# Designing a minibinder for a TlpA family disulfide reductase

The target is a TlpA family protein disulfide reductase from Cytophagales, possibly just one domain of it. Its site centres on a helical stretch bearing L112, G113 and L116, flanked by loops carrying Q54, T84, T111 and P121 to T124.

Target sequence: MIKPATLFLATFLLTVMSYAQVASDLPAMHVTGLDGKNFSVKSLKGKTVVVMFQPDCDHCQREATQIQENIAAFKPYQLYFITTATSAEIKKFAAEYKLNTYANVHFGTTTLGDILGTYGPIETPSLYIYNADGRLVKKFNGEANIHVVKKHL

Starting binder, 94 residues: SEEEERRETKEYLEKLYKVFEEEAKKVYEKYGGKATKEEFLREVERIFSNFYFRNKPTEPQFIALFKLYKLLQANYSPNILDSLELIKEFIEEV

Folding the sequences together gives this model.
Amino acid sequence: MIKPATLFLATFLLTVMSYAQVASDLPAMHVTGLDGKNFSVKSLKGKTVVVMFQPDCDHCQREATQIQENIAAFKPYQLYFITTATSAEIKKFAAEYKLNTYANVHFGTTTLGDILGTYGPIETPSLYIYNADGRLVKKFNGEANIHVVKKHL
Amino acid sequence: SEEEERRETKEYLEKLYKVFEEEAKKVYEKYGGKATKEEFLREVERIFSNFYFRNKPTEPQFIALFKLYKLLQANYSPNILDSLELIKEFIEEV
Repeated sequence: MIKPATLFLATFLLTVMSYAQVASDLPAMHVTGLDGKNFSVKSLKGKTVVVMFQPDCDHCQREATQIQENIAAFKPYQLYFITTATSAEIKKFAAEYKLNTYANVHFGTTTLGDILGTYGPIETPSLYIYNADGRLVKKFNGEANIHVVKKHL
Repeated sequence: SEEEERRETKEYLEKLYKVFEEEAKKVYEKYGGKATKEEFLREVERIFSNFYFRNKPTEPQFIALFKLYKLLQANYSPNILDSLELIKEFIEEV
């Protein structure tokens, strides 16, 4: 006898696999900035870099240091650091790594469901480079060498 | 193998069950079995997010974890400890 939950899980699995496809354009993912304002990543204009991170992740901390030390290379881009951590944790991270001092660097929070539903399974840090038309130029899943990242900027 | 993959997925979710049980006890102490839907969803979000980033899944484990996450979001209870039975039943069906 097939339980209704078993049939529902099979149908749900097919739907989840469809939603887990990696986006090639700026995605319709909602983020809450440190100012409390909600925005969709899809609405961002101009060259964009999205960085998925967790504040307590040492690979993320190293990548944040490398980005800050090479911030001039990111000048043409709007840089968005996105996490599931709290606003308080983000503010502390941004200040500690001196990433809260640049007009082109932004921080925001969203849910696990939004990240995984949008990008599929990710490692942290992950870095996504989008051109001015909102198309994906390069993806780095996991900590990346900053000099390799700069080649795509 | 499929059997080994299923066993490893069950073991991964059983690790989640233990973590969820410990966190759910703390959540119960905080809200006294009277959590609002918003409070419940926030705590489920916190527990699953921390578990995911601290316990990197294989692809089958990710699929199972994400299904369970969505299942809990759809099954609000003012007493988050009630969710443990749902997690246990989900694991048995893997």

The binder meets this site with helix 2 (E45, S49, Y52, F53) and helix 3 (F62, F66, Y69). Its I63 and K67 also touch the target's L13 and F12. All structures and binding effects here are computed, not measured, and may be mistaken. Each candidate makes one substitution in the best design so far and is compared with that design.

## Helix 4 and the contact at P121

If the binder carries F90→Y, does its binding to the target get stronger?

Prediction: No, binding stays about the same. Position 90 lies in helix 4, and neither ring makes steady contact with the target. The modelled pose shifts, but the added hydroxyl finds no lasting partner across the interface. The starting design stays in place.

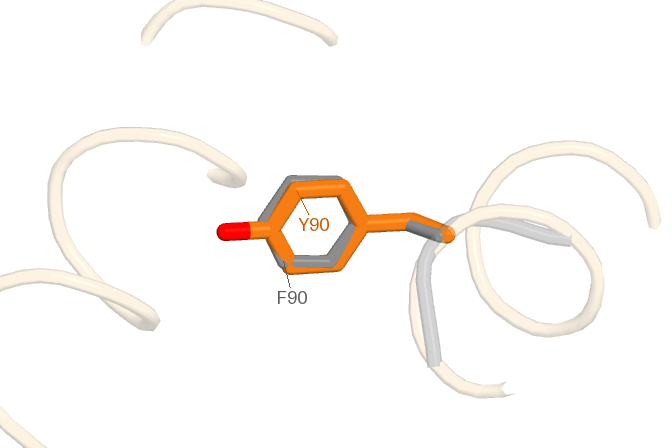
F90→Y, with the old binder laid onto the new pose and no target residue near enough to draw; close-ups show the old side chain in gray, the new in orange and target residues in blue. Only one of the repeated predictions is pictured each time, with dashes for its possible hydrogen bonds; a bond that most other predictions lack is treated as absent in the text.

What happens to binding when the binder carries F62→W?

Prediction: Binding probably improves. In helix 3, F62 rests against the target's L116 and P121. Tryptophan keeps only P121, and the binder's F53 loses touch with L112, so the contacts alone do not explain the gain. Aromatic faces pair well with proline rings, and the broader indole may cover P121 better. W62 is carried forward.

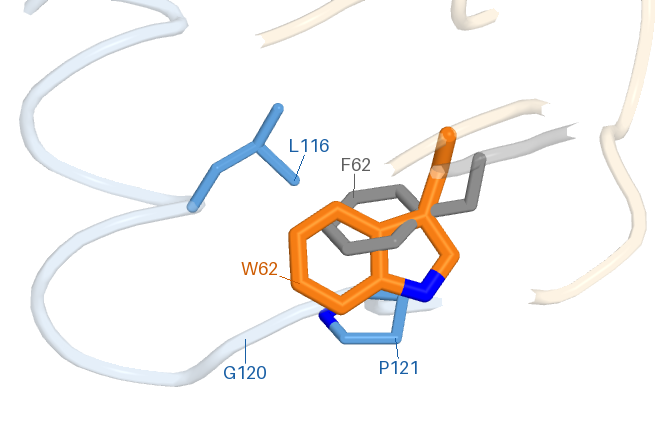
F62→W beside the target's L116, G120 and P121.

## The aromatic rings around L112 and L116

What is the likely effect of Y52→F?

Prediction: Likely a loss in binding. Y52, in helix 2, packs against the target's L112 and L116 and hydrogen-bonds to the backbone of I122. Phenylalanine preserves the packing but has no hydroxyl for that bond, and the binder's F66 also slips off G113. The hydroxyl appears to help position the binder, and Y52 stays.

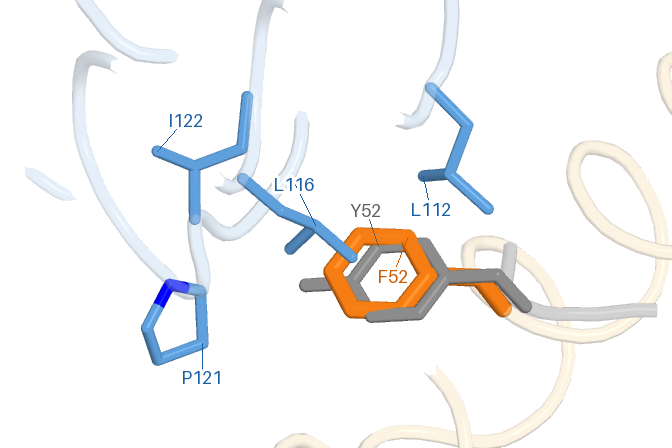
Y52→F with the target's L112, L116, P121 and I122.

Would F66→V be a gain or a loss for binding?

Prediction: A large loss. F66, in helix 3, lies across the target's G113 and L116. Glycine has no side chain, so a flat ring can come close to the helix there. Valine reaches only L116, the pose shifts, and the binder's Y69 loses both its packing on L112 and its hydrogen bond to the G113 backbone. Being hydrophobic is apparently not enough, and F66 is kept.

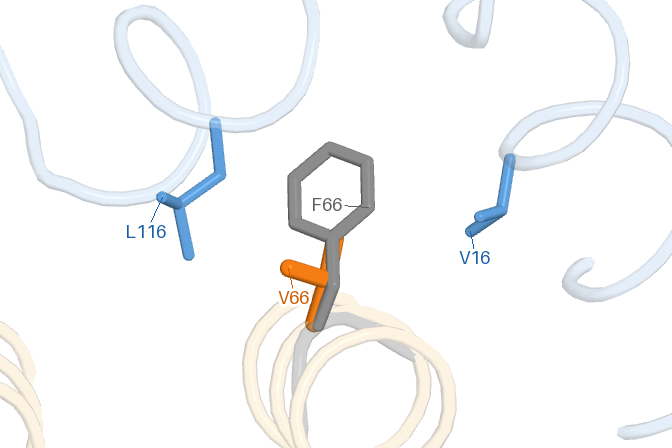
F66→V near the target's V16 and L116, with the old binder laid onto the new pose.

If the binder carries F66→R, does its binding get stronger?

Prediction: No, it weakens instead, though less than with valine. Arginine still touches the target's L116, perhaps through its long aliphatic stem, but leaves G113. The binder's Y69 comes away from L112 while E45 gains packing there. A flexible, charged chain seems a poor stand-in for a ring on this uncharged patch, so F66 remains.

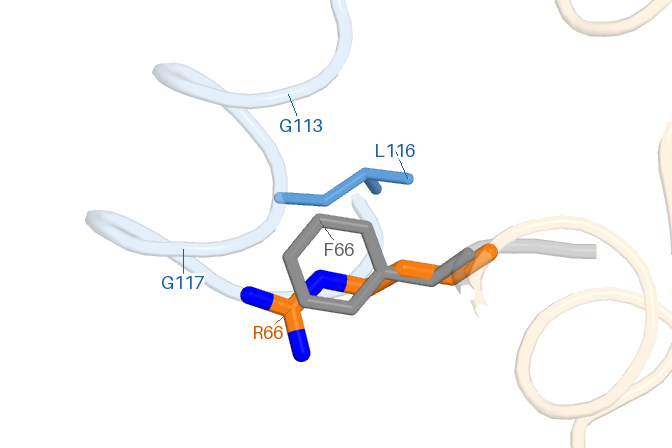
F66→R facing the target's G113, L116 and G117.

What happens to binding when the binder carries F53→A?

Prediction: Binding probably deteriorates sharply. From helix 2, F53 reaches the target's Q54, I122 and T124, bridging two loops. With alanine, no reliable bound arrangement emerges, so there are no new contacts to read. A methyl group presumably leaves most of the ring's space empty. F53 is retained.

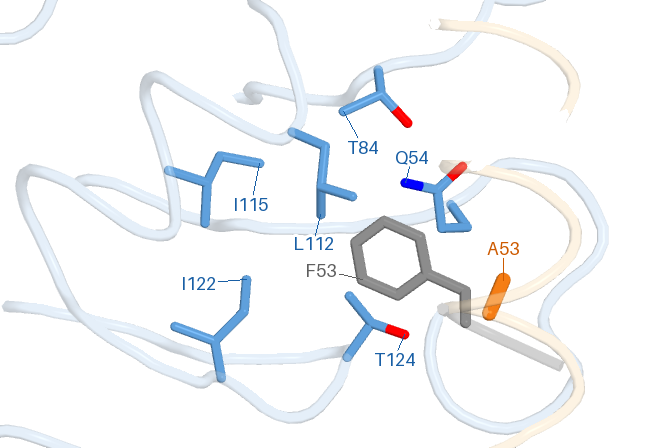
F53→A laid onto the earlier design's pose, among the target's Q54, T84, L112, I115, I122 and T124.

What is the likely effect of Y52→V?

Prediction: Likely a large loss in binding. The binder can no longer be placed on the target with confidence. Valine lacks both the ring that covers the target's L112 and L116 and the hydroxyl that reaches the I122 backbone. Phenylalanine's milder predicted loss suggests that the ring matters in its own right. The substitution is dropped.

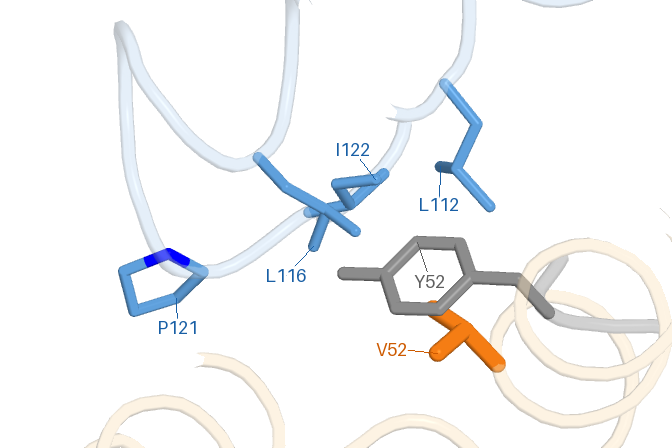
Y52→V with the target's L112, L116, P121 and I122.

## Helix 3 against G113, L116 and P121

Would F66→E be a gain or a loss for binding?

Prediction: A large loss. Where phenylalanine covers the target's G113 and L116, glutamate makes no lasting contact, and the binder's Y69 again loses its packing on L112. A carboxylate is costly to take out of water, and this patch probably offers nothing in return. F66 stays.

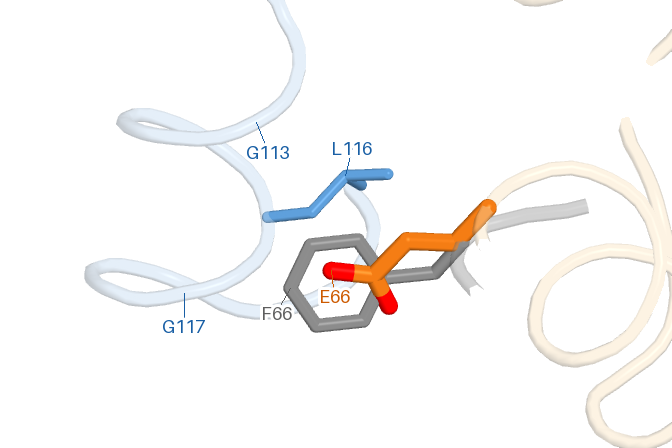
F66→E facing the target's G113, L116 and G117.

If the binder carries F66→S, does its binding get stronger?

Prediction: No, it weakens greatly. Serine gives up the target's G113 and only grazes L116. The binder's Y69 loses its L112 packing and its bond to the G113 backbone, while S49 gains some packing on T84. Serine is probably too small and polar to fill the ring's place, and the candidate is set aside.

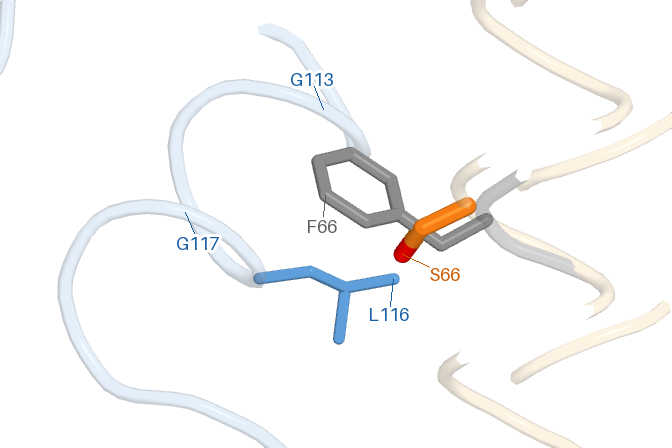
F66→S opposite the target's G113, L116 and G117.

What happens to binding when the binder carries F66→T?

Prediction: Binding probably deteriorates a great deal. Despite its extra methyl group, threonine also just brushes the target's L116 and misses G113. The binder's Y69 loses its packing on L112 and G113 as well as its hydrogen bond. Every replacement at 66 disturbs Y69, which suggests that the phenylalanine also keeps this neighbour seated. F66 is kept.

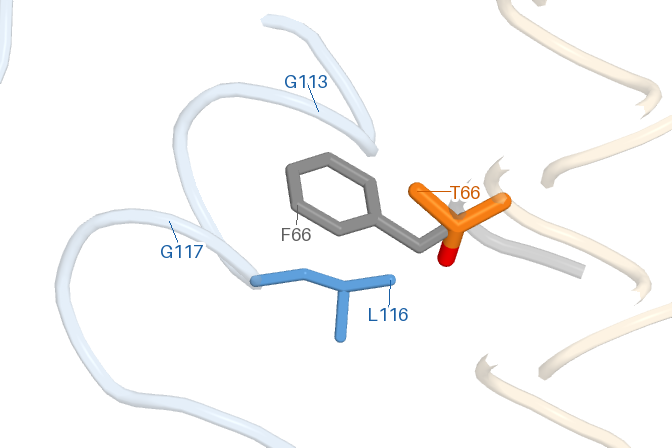
F66→T beside the target's G113, L116 and G117.

What is the likely effect of W62→M?

Prediction: Likely a loss in binding. Tryptophan touches only the target's P121, whereas methionine touches L116 too and the binder's F53 regains L112. These are the contacts seen with phenylalanine at 62, which is also predicted to trail tryptophan. A broad, rigid face against the proline may be worth more than extra neighbours. W62 remains.

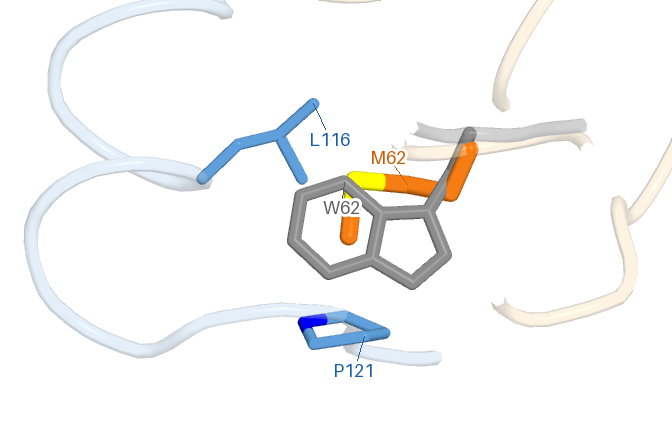
W62→M next to the target's L116 and P121.

## Helix 2 and the edge of helix 3

Would S49→L be a gain or a loss for binding?

Prediction: A large loss. S49, in helix 2, hydrogen-bonds to the target's T84. With leucine there, the complex has no dependable modelled pose. Leucine cannot make that bond and may be too bulky for the space, though this candidate cannot separate the two causes. S49 is retained.

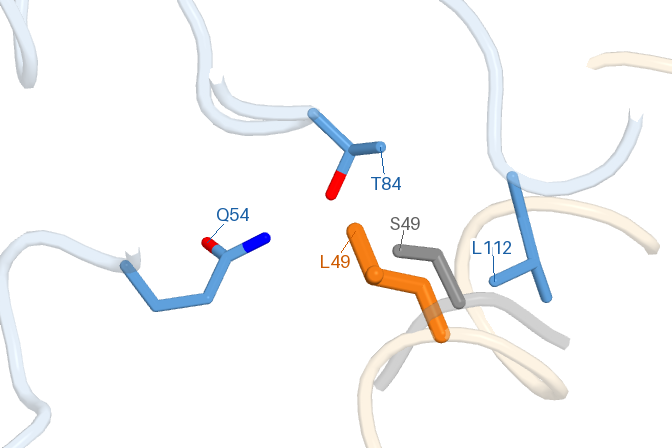
S49→L near the target's Q54, T84 and L112.

If the binder carries Q73→M, does its binding get stronger?

Prediction: Yes, it gets stronger. Neither glutamine nor methionine at this helix 3 position touches the target steadily, but the binder's F66 now extends its packing to the target's G117. The effect seems indirect: methionine favors helices and may help settle the one carrying F66 and Y69. M73 joins W62 in the best design so far.

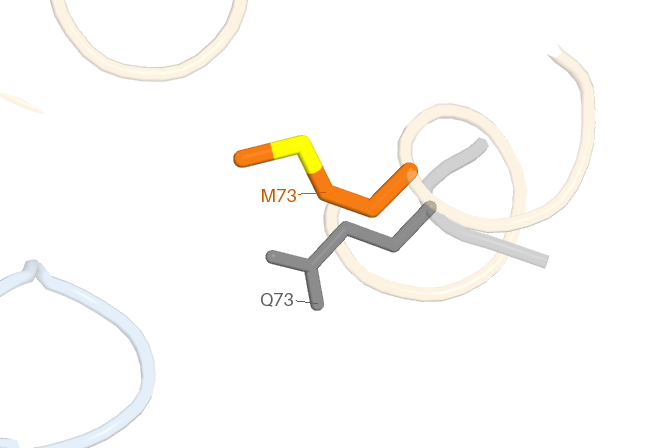
Q73→M, with no target residue close enough to draw.

What happens to binding when the binder carries Y52→T?

Prediction: Binding probably deteriorates severely. As with valine, no trustworthy pose is found. Threonine has a hydroxyl, but on a side chain probably too short to reach the target's I122 backbone or to cover L112 and L116 as tyrosine does. Y52 stays.

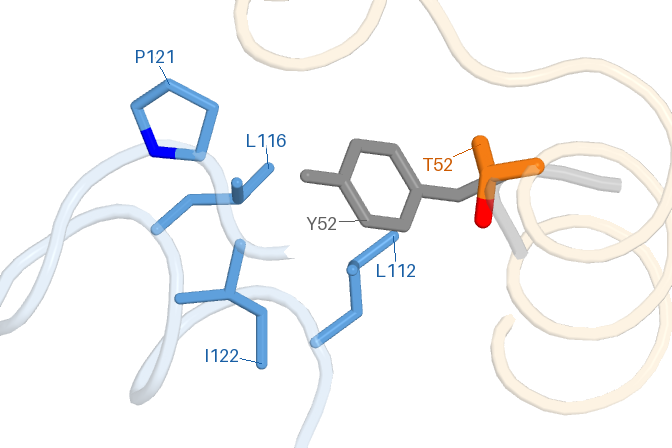
Y52→T laid onto the earlier design's pose, with the target's L112, L116, P121 and I122.

What is the likely effect of E45→D?

Prediction: Likely a gain in binding. E45, in helix 2, packs against the target's T111 and L112 and hydrogen-bonds to the L112 backbone. Aspartate gives up the L112 packing but keeps the rest, and the binder's S49 now nestles against T84. The shorter chain may hold the same bond with less flexibility and let helix 2 sit closer. D45 is carried forward.

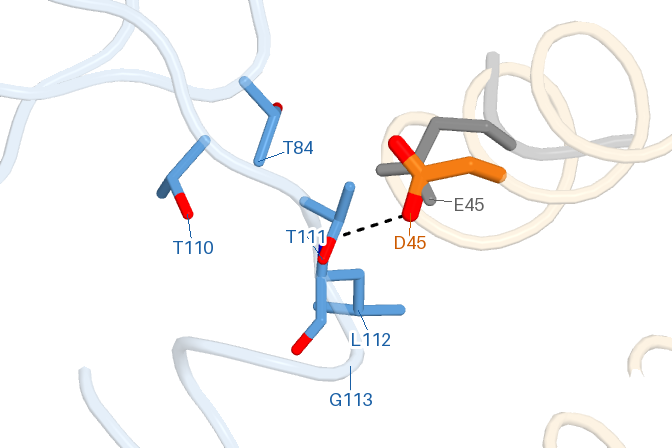
E45→D with the target's T84, T110, T111, L112 and G113.

Would D45→A be a gain or a loss for binding?

Prediction: A large loss. Alanine keeps neither the packing on the target's T111 nor the bond to the L112 backbone, and the binder's Y69 loses contact with L112. This suggests that the benefit of aspartate depends on a well-placed carboxylate, since shortening alone does not help. D45 is kept.

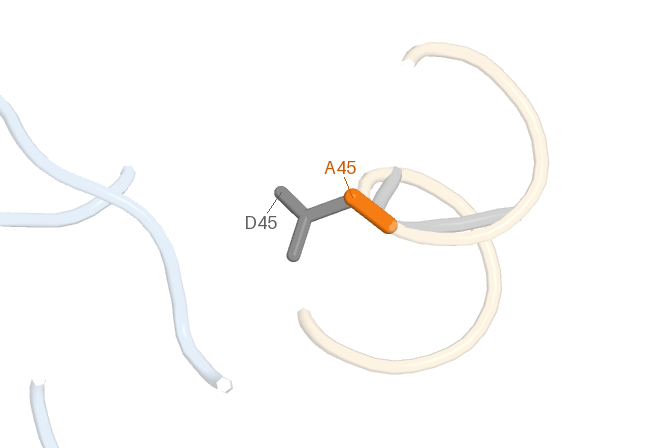
D45→A, with the old binder laid onto the new pose and no target residue near enough to draw.

## The assembled interface

The best design overall carries E45→D/F62→W/Q73→M. It is predicted to bind far better than the starting design, and its interface is modelled with confidence.

Final binder: SEEEERRETKEYLEKLYKVFEEEAKKVYEKYGGKATKEEFLREVDRIFSNFYFRNKPTEPQWIALFKLYKLLMANYSPNILDSLELIKEFIEEV

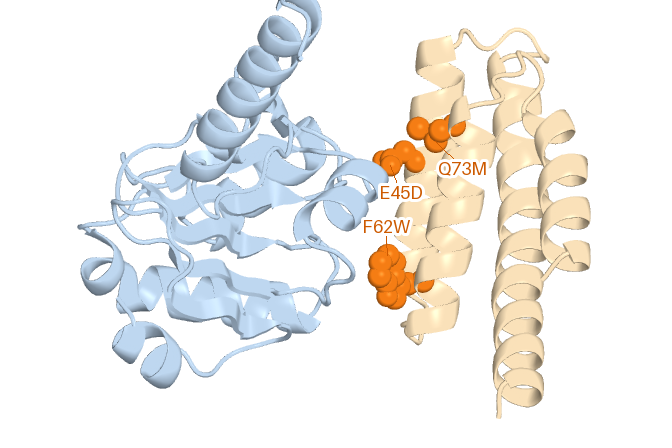
The whole final complex, with the target in pale blue, the binder in pale orange and the side chains that differ from the start as orange spheres.

## What this target wants from a binder

The predictions favor an aromatic core. Binder position 52 calls for tyrosine, with its ring on the target's L112 and L116 and its hydroxyl at the I122 backbone. Phenylalanine suits 53, between Q54, I122 and T124, and also 66, across G113, L116 and G117. At 62, tryptophan against P121 is preferred to phenylalanine or methionine.

Around that core, they favor short polar side chains with specific partners: aspartate at 45 for the L112 backbone and serine at 49 for T84. Methionine at 73 appears to help without direct contact. The final model also has the binder's Y69 against L112 and bonded to the G113 backbone, along with salt bridges from binder R54 to target D56 and from binder K56 to target E123. No candidate tests those three positions directly.

The predictions argue against small side chains at 52, 53 and 66, charge at 66, leucine at 49, and removing the hydroxyl at 52 or the carboxylate at 45.